# Nanobody variants against an HPt domain-containing protein from Paraglaciecola

Target sequence: MNQDPIIFDVGFALRQFSGNESLLVKMLGKFNEQYQGVEETLVSDIRLQNLDAVRQQVHTIKGVSGNLGMIALHQASRDFEAKIKSEAPETLNCNQYISVLKQTLTMTNEYANTVQSADAATSNAAQGEVNPQGKQELLKALKRNEFITPDKLEQYIRDCALDNDTQSALRNAIDDLDYPAAIALLE

Starting nanobody, numbered sequentially rather than by an antibody scheme: QVQLQESGGGLVMTGGSLRLSCAVSGRLGRFVAKAWFRQAPGKEREFVSGMNLFGGDTYSADSVKDRFTISRDKTKNTVYLQMNSLKPEDTAVYYCAATHVMRRKPSEHLYNADYWGQGTQVTVSS

In silico complex, binder last:
Amino acid sequence: MNQDPIIFDVGFALRQFSGNESLLVKMLGKFNEQYQGVEETLVSDIRLQNLDAVRQQVHTIKGVSGNLGMIALHQASRDFEAKIKSEAPETLNCNQYISVLKQTLTMTNEYANTVQSADAATSNAAQGEVNPQGKQELLKALKRNEFITPDKLEQYIRDCALDNDTQSALRNAIDDLDYPAAIALLE
Amino acid sequence: QVQLQESGGGLVMTGGSLRLSCAVSGRLGRFVAKAWFRQAPGKEREFVSGMNLFGGDTYSADSVKDRFTISRDKTKNTVYLQMNSLKPEDTAVYYCAATHVMRRKPSEHLYNADYWGQGTQVTVSS
Repeated sequence: MNQDPIIFDVGFALRQFSGNESLLVKMLGKFNEQYQGVEETLVSDIRLQNLDAVRQQVHTIKGVSGNLGMIALHQASRDFEAKIKSEAPETLNCNQYISVLKQTLTMTNEYANTVQSADAATSNAAQGEVNPQGKQELLKALKRNEFITPDKLEQYIRDCALDNDTQSALRNAIDDLDYPAAIALLE
Repeated sequence: QVQLQESGGGLVMTGGSLRLSCAVSGRLGRFVAKAWFRQAPGKEREFVSGMNLFGGDTYSADSVKDRFTISRDKTKNTVYLQMNSLKPEDTAVYYCAATHVMRRKPSEHLYNADYWGQGTQVTVSS
């Protein structure tokens, strides 16, 4: 049975970045900047029969899309790379590939914009109300995507002097590797 | 430890209305779609209505599309199902579901939801 393909697996992508949603959003932005307008390059290279350049570009997109959870684009890149190797140059057509690429850029940009709007609303952090060294060390570890052991987490919690509901939310976020959520609780 | 919790079920007469709510506790990344399903005694679970949380697209099963409306409160991370003109055939346990996966067709990724609530009973009497 044919299924509608996965465009963007947000859960997978977040796990690849250890829950660092800000870093994921940054990498999605770099992907969009890198490949915005790439269809013109692909069409031109096919017309000029620069097929090694086309294949190299598609191969790179295949690798990056796989790491970013862009499932449909990864599969389309694999399929198109195979077509470049096996079909006559005059029959090669990139329109379907470009359609998947554009859809991927559109949907991942929608995700990134939604996250950025939420982050702008919560950028202010309370300072000086708790042990500032302990809180700042935890924020550094979260922003650097460092692994936090259970023992280290309990030490940080003692230093931050958080209420019980916030402590529970922080433990859950860090246990689930949702570091952006943990950062939001501390800022 | 993401948990989905339905509320708002109950007993109502034919032709009446109910509003179901689905609240999320805990965080495991960002959900991209949520849906309502229902299961009547002795029947398979069926899709009722779903929403893509990016872009706001909604989809409903043909049997309910003129009577049920899905909506959200963006600030409370809560999804609602407004059920109007209820019929005895709508009697079921209603489940909330959520997913992290974006697909081109929201209805399809709603069938493959990763998280489910425990359900709330809706009973429509003559």

Every structure and outcome here is a computational prediction, not a laboratory measurement.

## 1. F54->I + R103->Y

F54 in the binder's CDR2 lies against target helix residues E110, Y111 and T114. R103 in CDR3 touches target D4 and I6 and hydrogen-bonds to the D4 backbone.

Predicted affinity is higher, and this variant becomes the parent, the design to which subsequent mutations are added. The binder repositions, with I54 keeping the same helix contacts and Y103 resting on I6 without the hydrogen bond. Isoleucine may fit the helix more snugly, or tyrosine may suit nonpolar I6, but their contributions cannot be separated.

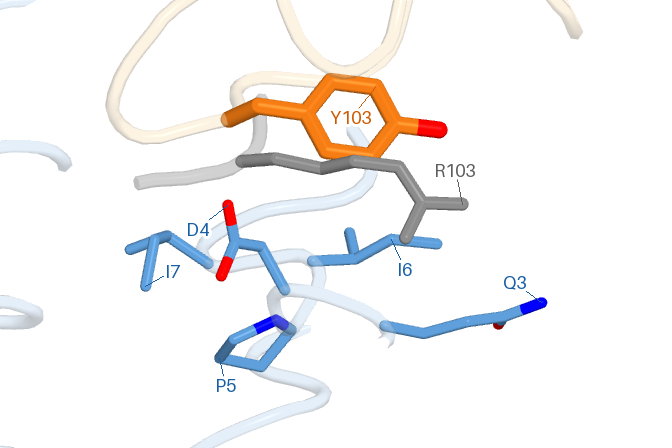
R103->Y beside target D4 and I6, with the old side chain gray, the new one orange and target residues blue. Dashes in these pictures mark polar contacts in a single prediction; the text goes by what most predictions agree on, which may be fewer bonds.

## 2. R30->V + M102->L

R30 in CDR1 forms a salt bridge with target E21 and touches target Y111 and V115. M102 in CDR3 hydrogen-bonds backbone to backbone with target strand residues I7 and F8, and contacts F8, V10 and M107.

The pair is predicted to impair binding severely, and the parent stays. The variant cannot be placed reliably on the target. Valine cannot form a salt bridge, and branched leucine may fit poorly where flexible methionine sat; either could be responsible.

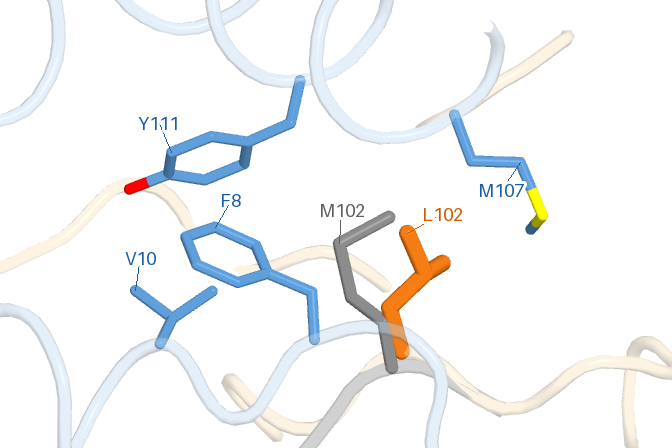
M102->L among target F8, V10, M107 and Y111.

## 3. L53->R + I54->R

In CDR2, L53 only grazes target T114, while I54 sits against target E110, Y111 and T114.

Predicted affinity is far lower, so neither mutation is kept. No dependable binding geometry emerges. Although E110 offers a negative charge, adjacent arginines may be too bulky and polar for this stretch of helix.

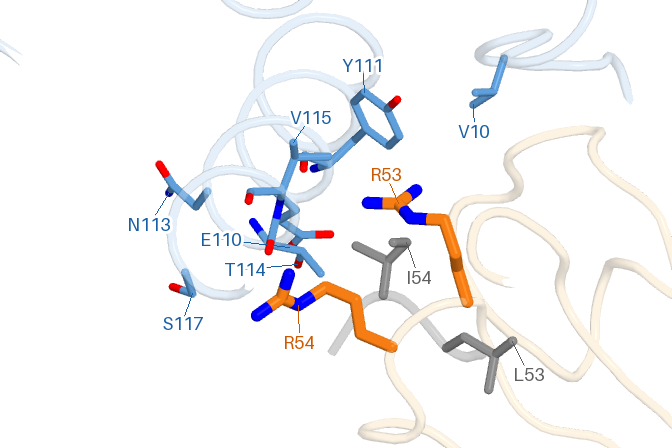
L53->R and I54->R near target E110, Y111 and T114, with the variant superimposed on the parent's pose.

## 4. Y103->G

Y103 in CDR3 leans on I6, near the target's N-terminus.

Removing its side chain is predicted to be roughly neutral, and the parent keeps tyrosine. G103 merely brushes target D4, P5, I7 and M107, but the binder resettles and its H109 meets I6. The ring appears dispensable, perhaps because another residue can cover I6.

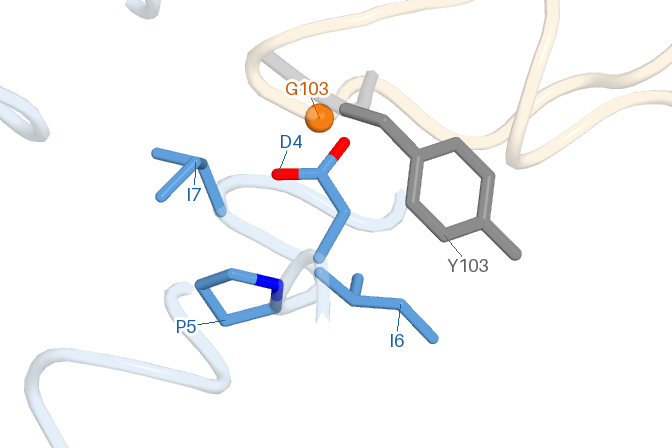
Y103->G alongside target D4, P5, I6 and I7.

## 5. H100->L + K105->G

H100 in CDR3 makes a backbone-to-backbone hydrogen bond with target V10. K105, further along the loop, has no persistent target contact.

The modelled interface improves, making this the new parent. L100 preserves the hydrogen bond and nestles against target V10 and G11, while G105 has no lasting contact. As the binder shifts, R30 gains a salt bridge with target D119, and binder V32 and M102 leave V10. Leucine plausibly suits this nonpolar spot, though glycine's flexibility could also contribute.

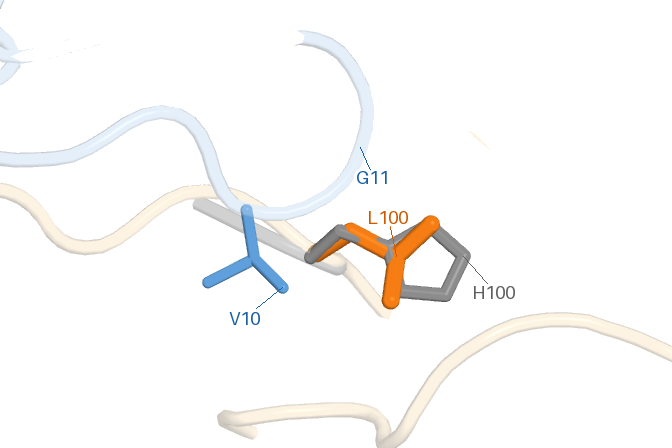
H100->L by target V10 and G11, with the earlier binder superimposed on the new pose.

## 6. R27->Y + I54->T

R27 in CDR1 has no regular partner on the target. I54 contacts target E110, Y111 and T114, and its backbone now hydrogen-bonds to T114.

This combination is predicted to be strongly deleterious and is dropped. In the altered pose, Y27 just skims target L14, and T54 retains the hydrogen bond but loses the packing. Reduced nonpolar contact with the helix is a likely factor, although an effect of Y27 cannot be excluded.

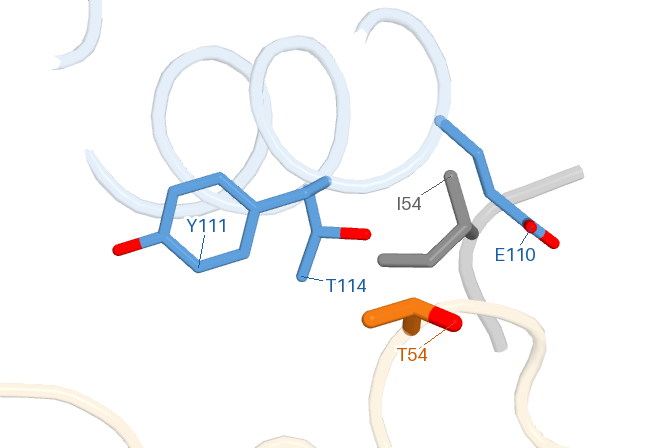
I54->T facing target E110, Y111 and T114.

## 7. R104->A

R104 in CDR3 touches target P5, I7 and Q103. It hydrogen-bonds to Q103 and, backbone to backbone, to P5.

Alanine is predicted to improve binding and is carried into the parent. The binder adjusts, and A104 keeps the backbone bond and the contacts with P5 and I7 while giving up Q103. A methyl group seems sufficient here. Arginine's hydrogen bond may not have repaid the cost of immobilizing a long, charged side chain.

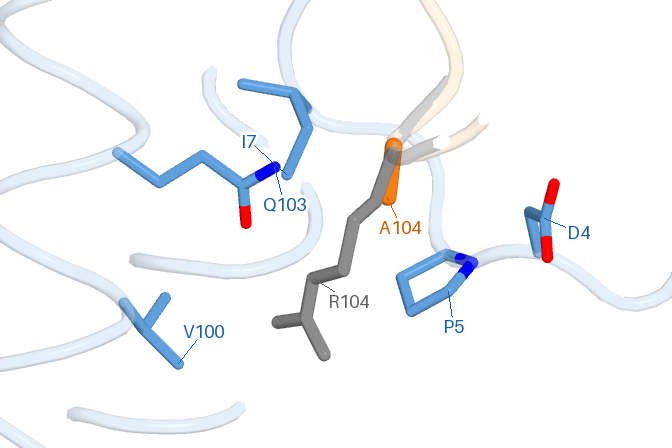
R104->A near target P5, I7 and Q103.

## 8. L100->I

L100 in CDR3 sits against target V10 and G11 and hydrogen-bonds to the V10 backbone.

Predicted affinity is lower, and leucine stays. I100 keeps the hydrogen bond and the G11 contact but no longer fits against V10. Elsewhere, binder R30 loses a backbone hydrogen bond to target E21, and binder V32 parts from target Y111. Isoleucine branches closer to the backbone than leucine, so shape probably matters as well as hydrophobicity.

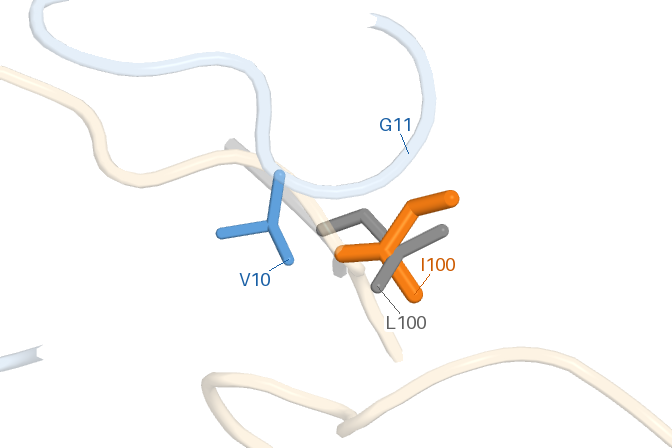
L100->I next to target V10 and G11.

## 9. R30->V + Y111->E

R30 in CDR1 forms salt bridges with target E21 and D119, hydrogen-bonds to E21 through its backbone, and lies along V115 and A118. The binder's own Y111, in CDR3, touches target N2.

The modelled interface deteriorates sharply, leaving the parent unchanged. V30 retains the backbone bond and the V115 contact but no salt bridge, and binder E111 only brushes target M1. Binder I54 also loses its hydrogen bond to T114. Both mutations remove contacts, and both make the binder more negative against an acidic site, so either may contribute.

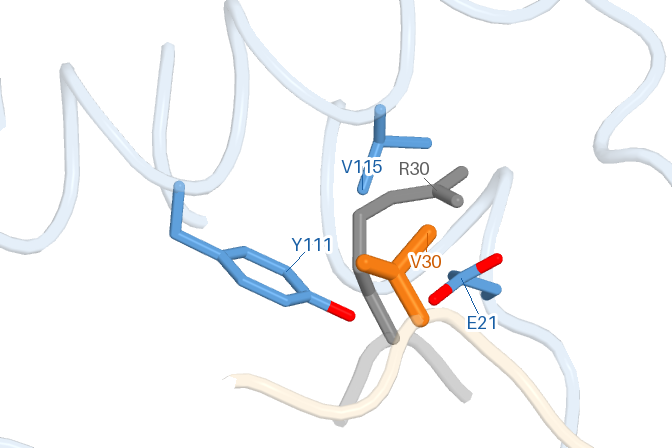
R30->V near target E21, Y111 and V115, with the parent superimposed on the new pose.

## 10. R30->Q + V101->H

Binder R30 pairs with target E21 and D119, while V101 in CDR3 rests against target I6.

The mutations are predicted to be highly deleterious together and are not retained. Q30 makes only glancing contact with target V10 and E21, and binder V32 separates from target Y111. H101 keeps I6 and adds a hydrogen bond to target D9. Every variant lacking R30 has fared badly, suggesting that its charge matters, though each carries a second mutation.

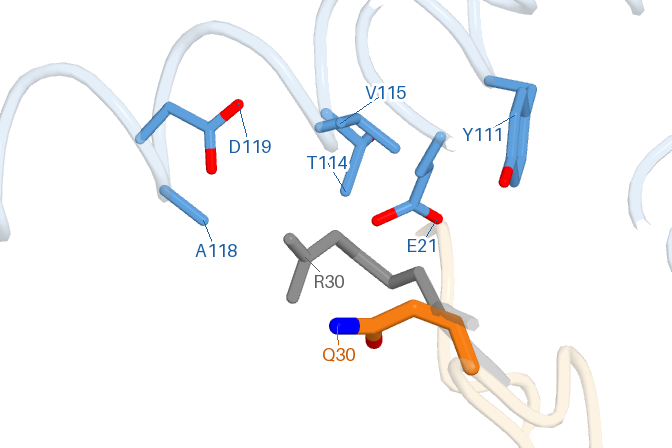
R30->Q near target E21, V115, A118 and D119.

## 11. I54->T

This variant changes only I54, the CDR2 residue lying against target E110, Y111 and T114.

Threonine is predicted to impair binding, so isoleucine remains. T54 scarcely reaches E110 and T114, and the backbone hydrogen bond is gone. A smaller, more polar side chain apparently covers the helix less well. The loss is milder than in variant 6, but that variant had both R27->Y and a different parent.

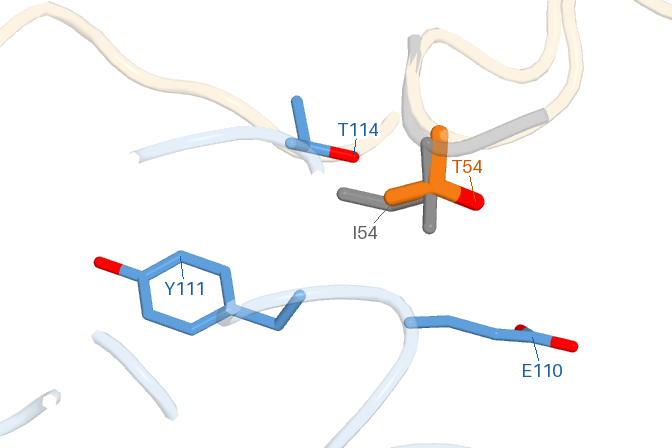
I54->T beside target E110, Y111 and T114.

## 12. M102->F

M102 in CDR3 hydrogen-bonds to the backbone of target I7 and F8 and tucks among target F8, M107 and Y111.

Predicted affinity is much lower, and methionine is retained. F102 keeps these contacts and adds V10. However, binder V32 and I54 both lose target Y111, and I54 loses its hydrogen bond to T114. The rigid ring may prop the other loops away from the helix, so a local gain in contact can cost more elsewhere.

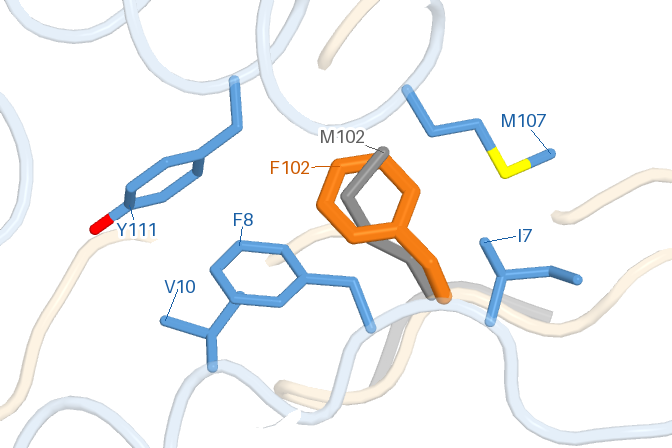
M102->F among target F8, V10, M107 and Y111.

## 13. Y111->L

Binder Y111 in CDR3 contacts N2 at the target's N-terminus.

The modelled interface deteriorates, and the parent keeps tyrosine. L111 finds no consistent partner, and binder R30 loses its backbone hydrogen bond to target E21. Like glutamate in variant 9, leucine fails to hold N2, suggesting that the ring's reach or flat face helps. The local contacts do not explain the change at R30.

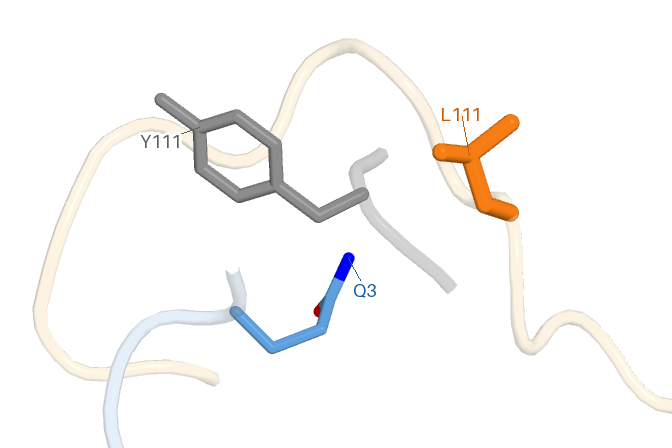
Binder Y111->L near target Q3, with the parent superimposed on the new pose.

## 14. L53->Y + I54->V

In CDR2, L53 lightly touches target T114, and I54 spans target E110, Y111 and T114.

The pair is predicted to impair binding markedly and is discarded. Y53 makes no lasting contact. V54 still meets E110 and Y111 but loses both the packing and the hydrogen bond at T114. Valine may be too short, as threonine seems to be, although tyrosine could also disturb the loop.

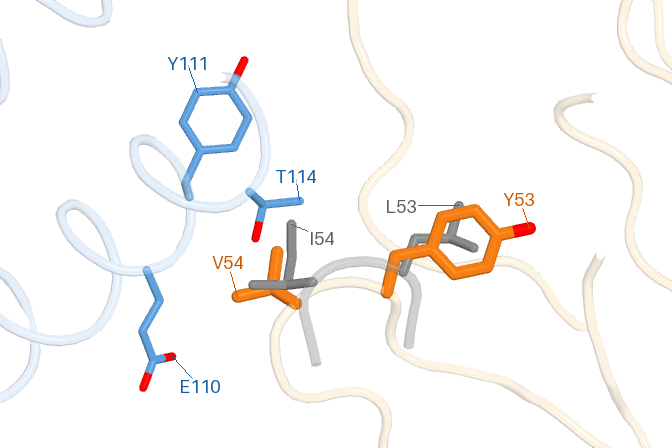
L53->Y and I54->V opposite target E110, Y111 and T114.

## 15. Y103->D + N112->G

In CDR3, Y103 lies against target D4 and I6, and N112 has marginal contact with target M1 and N2.

Predicted affinity is far lower, and the parent stands. D103 loses I6 and places its negative charge beside D4. G112 has no stable contact, and binder V32 loses target Y111. Since glycine at 103 was tolerated in an earlier parent, charge repulsion is a likelier cause than the missing ring, though G112 may also loosen the loop.

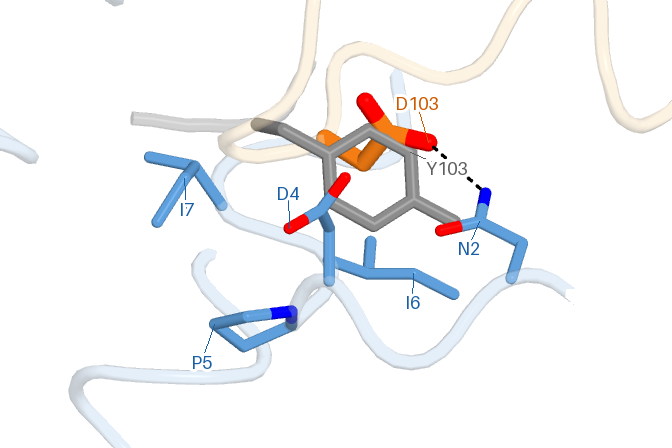
Y103->D beside target D4 and I6.

## What the predictions favor

The best design is variant 7, carrying F54->I + H100->L + R103->Y + R104->A + K105->G. Its complex is modelled with confidence, and its predicted affinity is far higher than the starting nanobody's.

Final sequence: QVQLQESGGGLVMTGGSLRLSCAVSGRLGRFVAKAWFRQAPGKEREFVSGMNLIGGDTYSADSVKDRFTISRDKTKNTVYLQMNSLKPEDTAVYYCAATLVMYAGPSEHLYNADYWGQGTQVTVSS

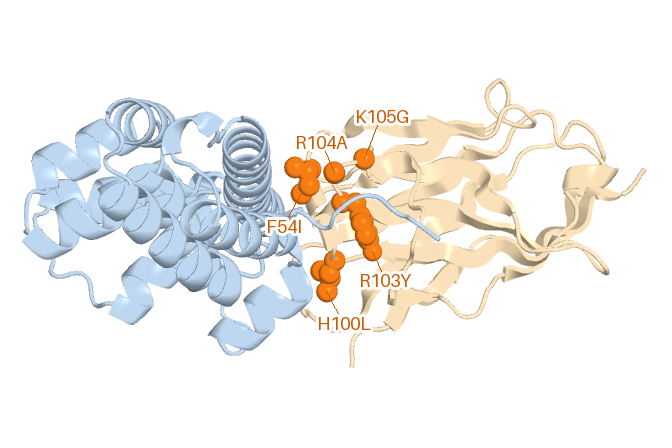
The whole final complex, with the target pale blue, the binder pale orange and the mutated side chains as orange spheres.

The predictions favor a CDR3 whose backbone hydrogen-bonds along the target from D4 to V10, through binder positions 100, 102, 104 and 105. Its side chains do best with leucine at 100 against V10 and G11, flexible methionine at 102 among target F8, M107 and Y111, and small alanine at 104 beside P5 and I7. Position 103 tolerates tyrosine or glycine, while binder position 111 prefers tyrosine near target N2.

Outside CDR3, the models favor nonpolar isoleucine at 54 against target E110, Y111 and T114. They also point to a long, positive side chain at 30, where arginine reaches target E21 and D119, although that position was never changed alone.

The predictions argue against isoleucine at 100, phenylalanine at 102, leucine at 111 and threonine at 54. Paired mutations also caution against valine at 54, arginines at 53 and 54, and acidic residues near the target's N-terminus, especially beside D4.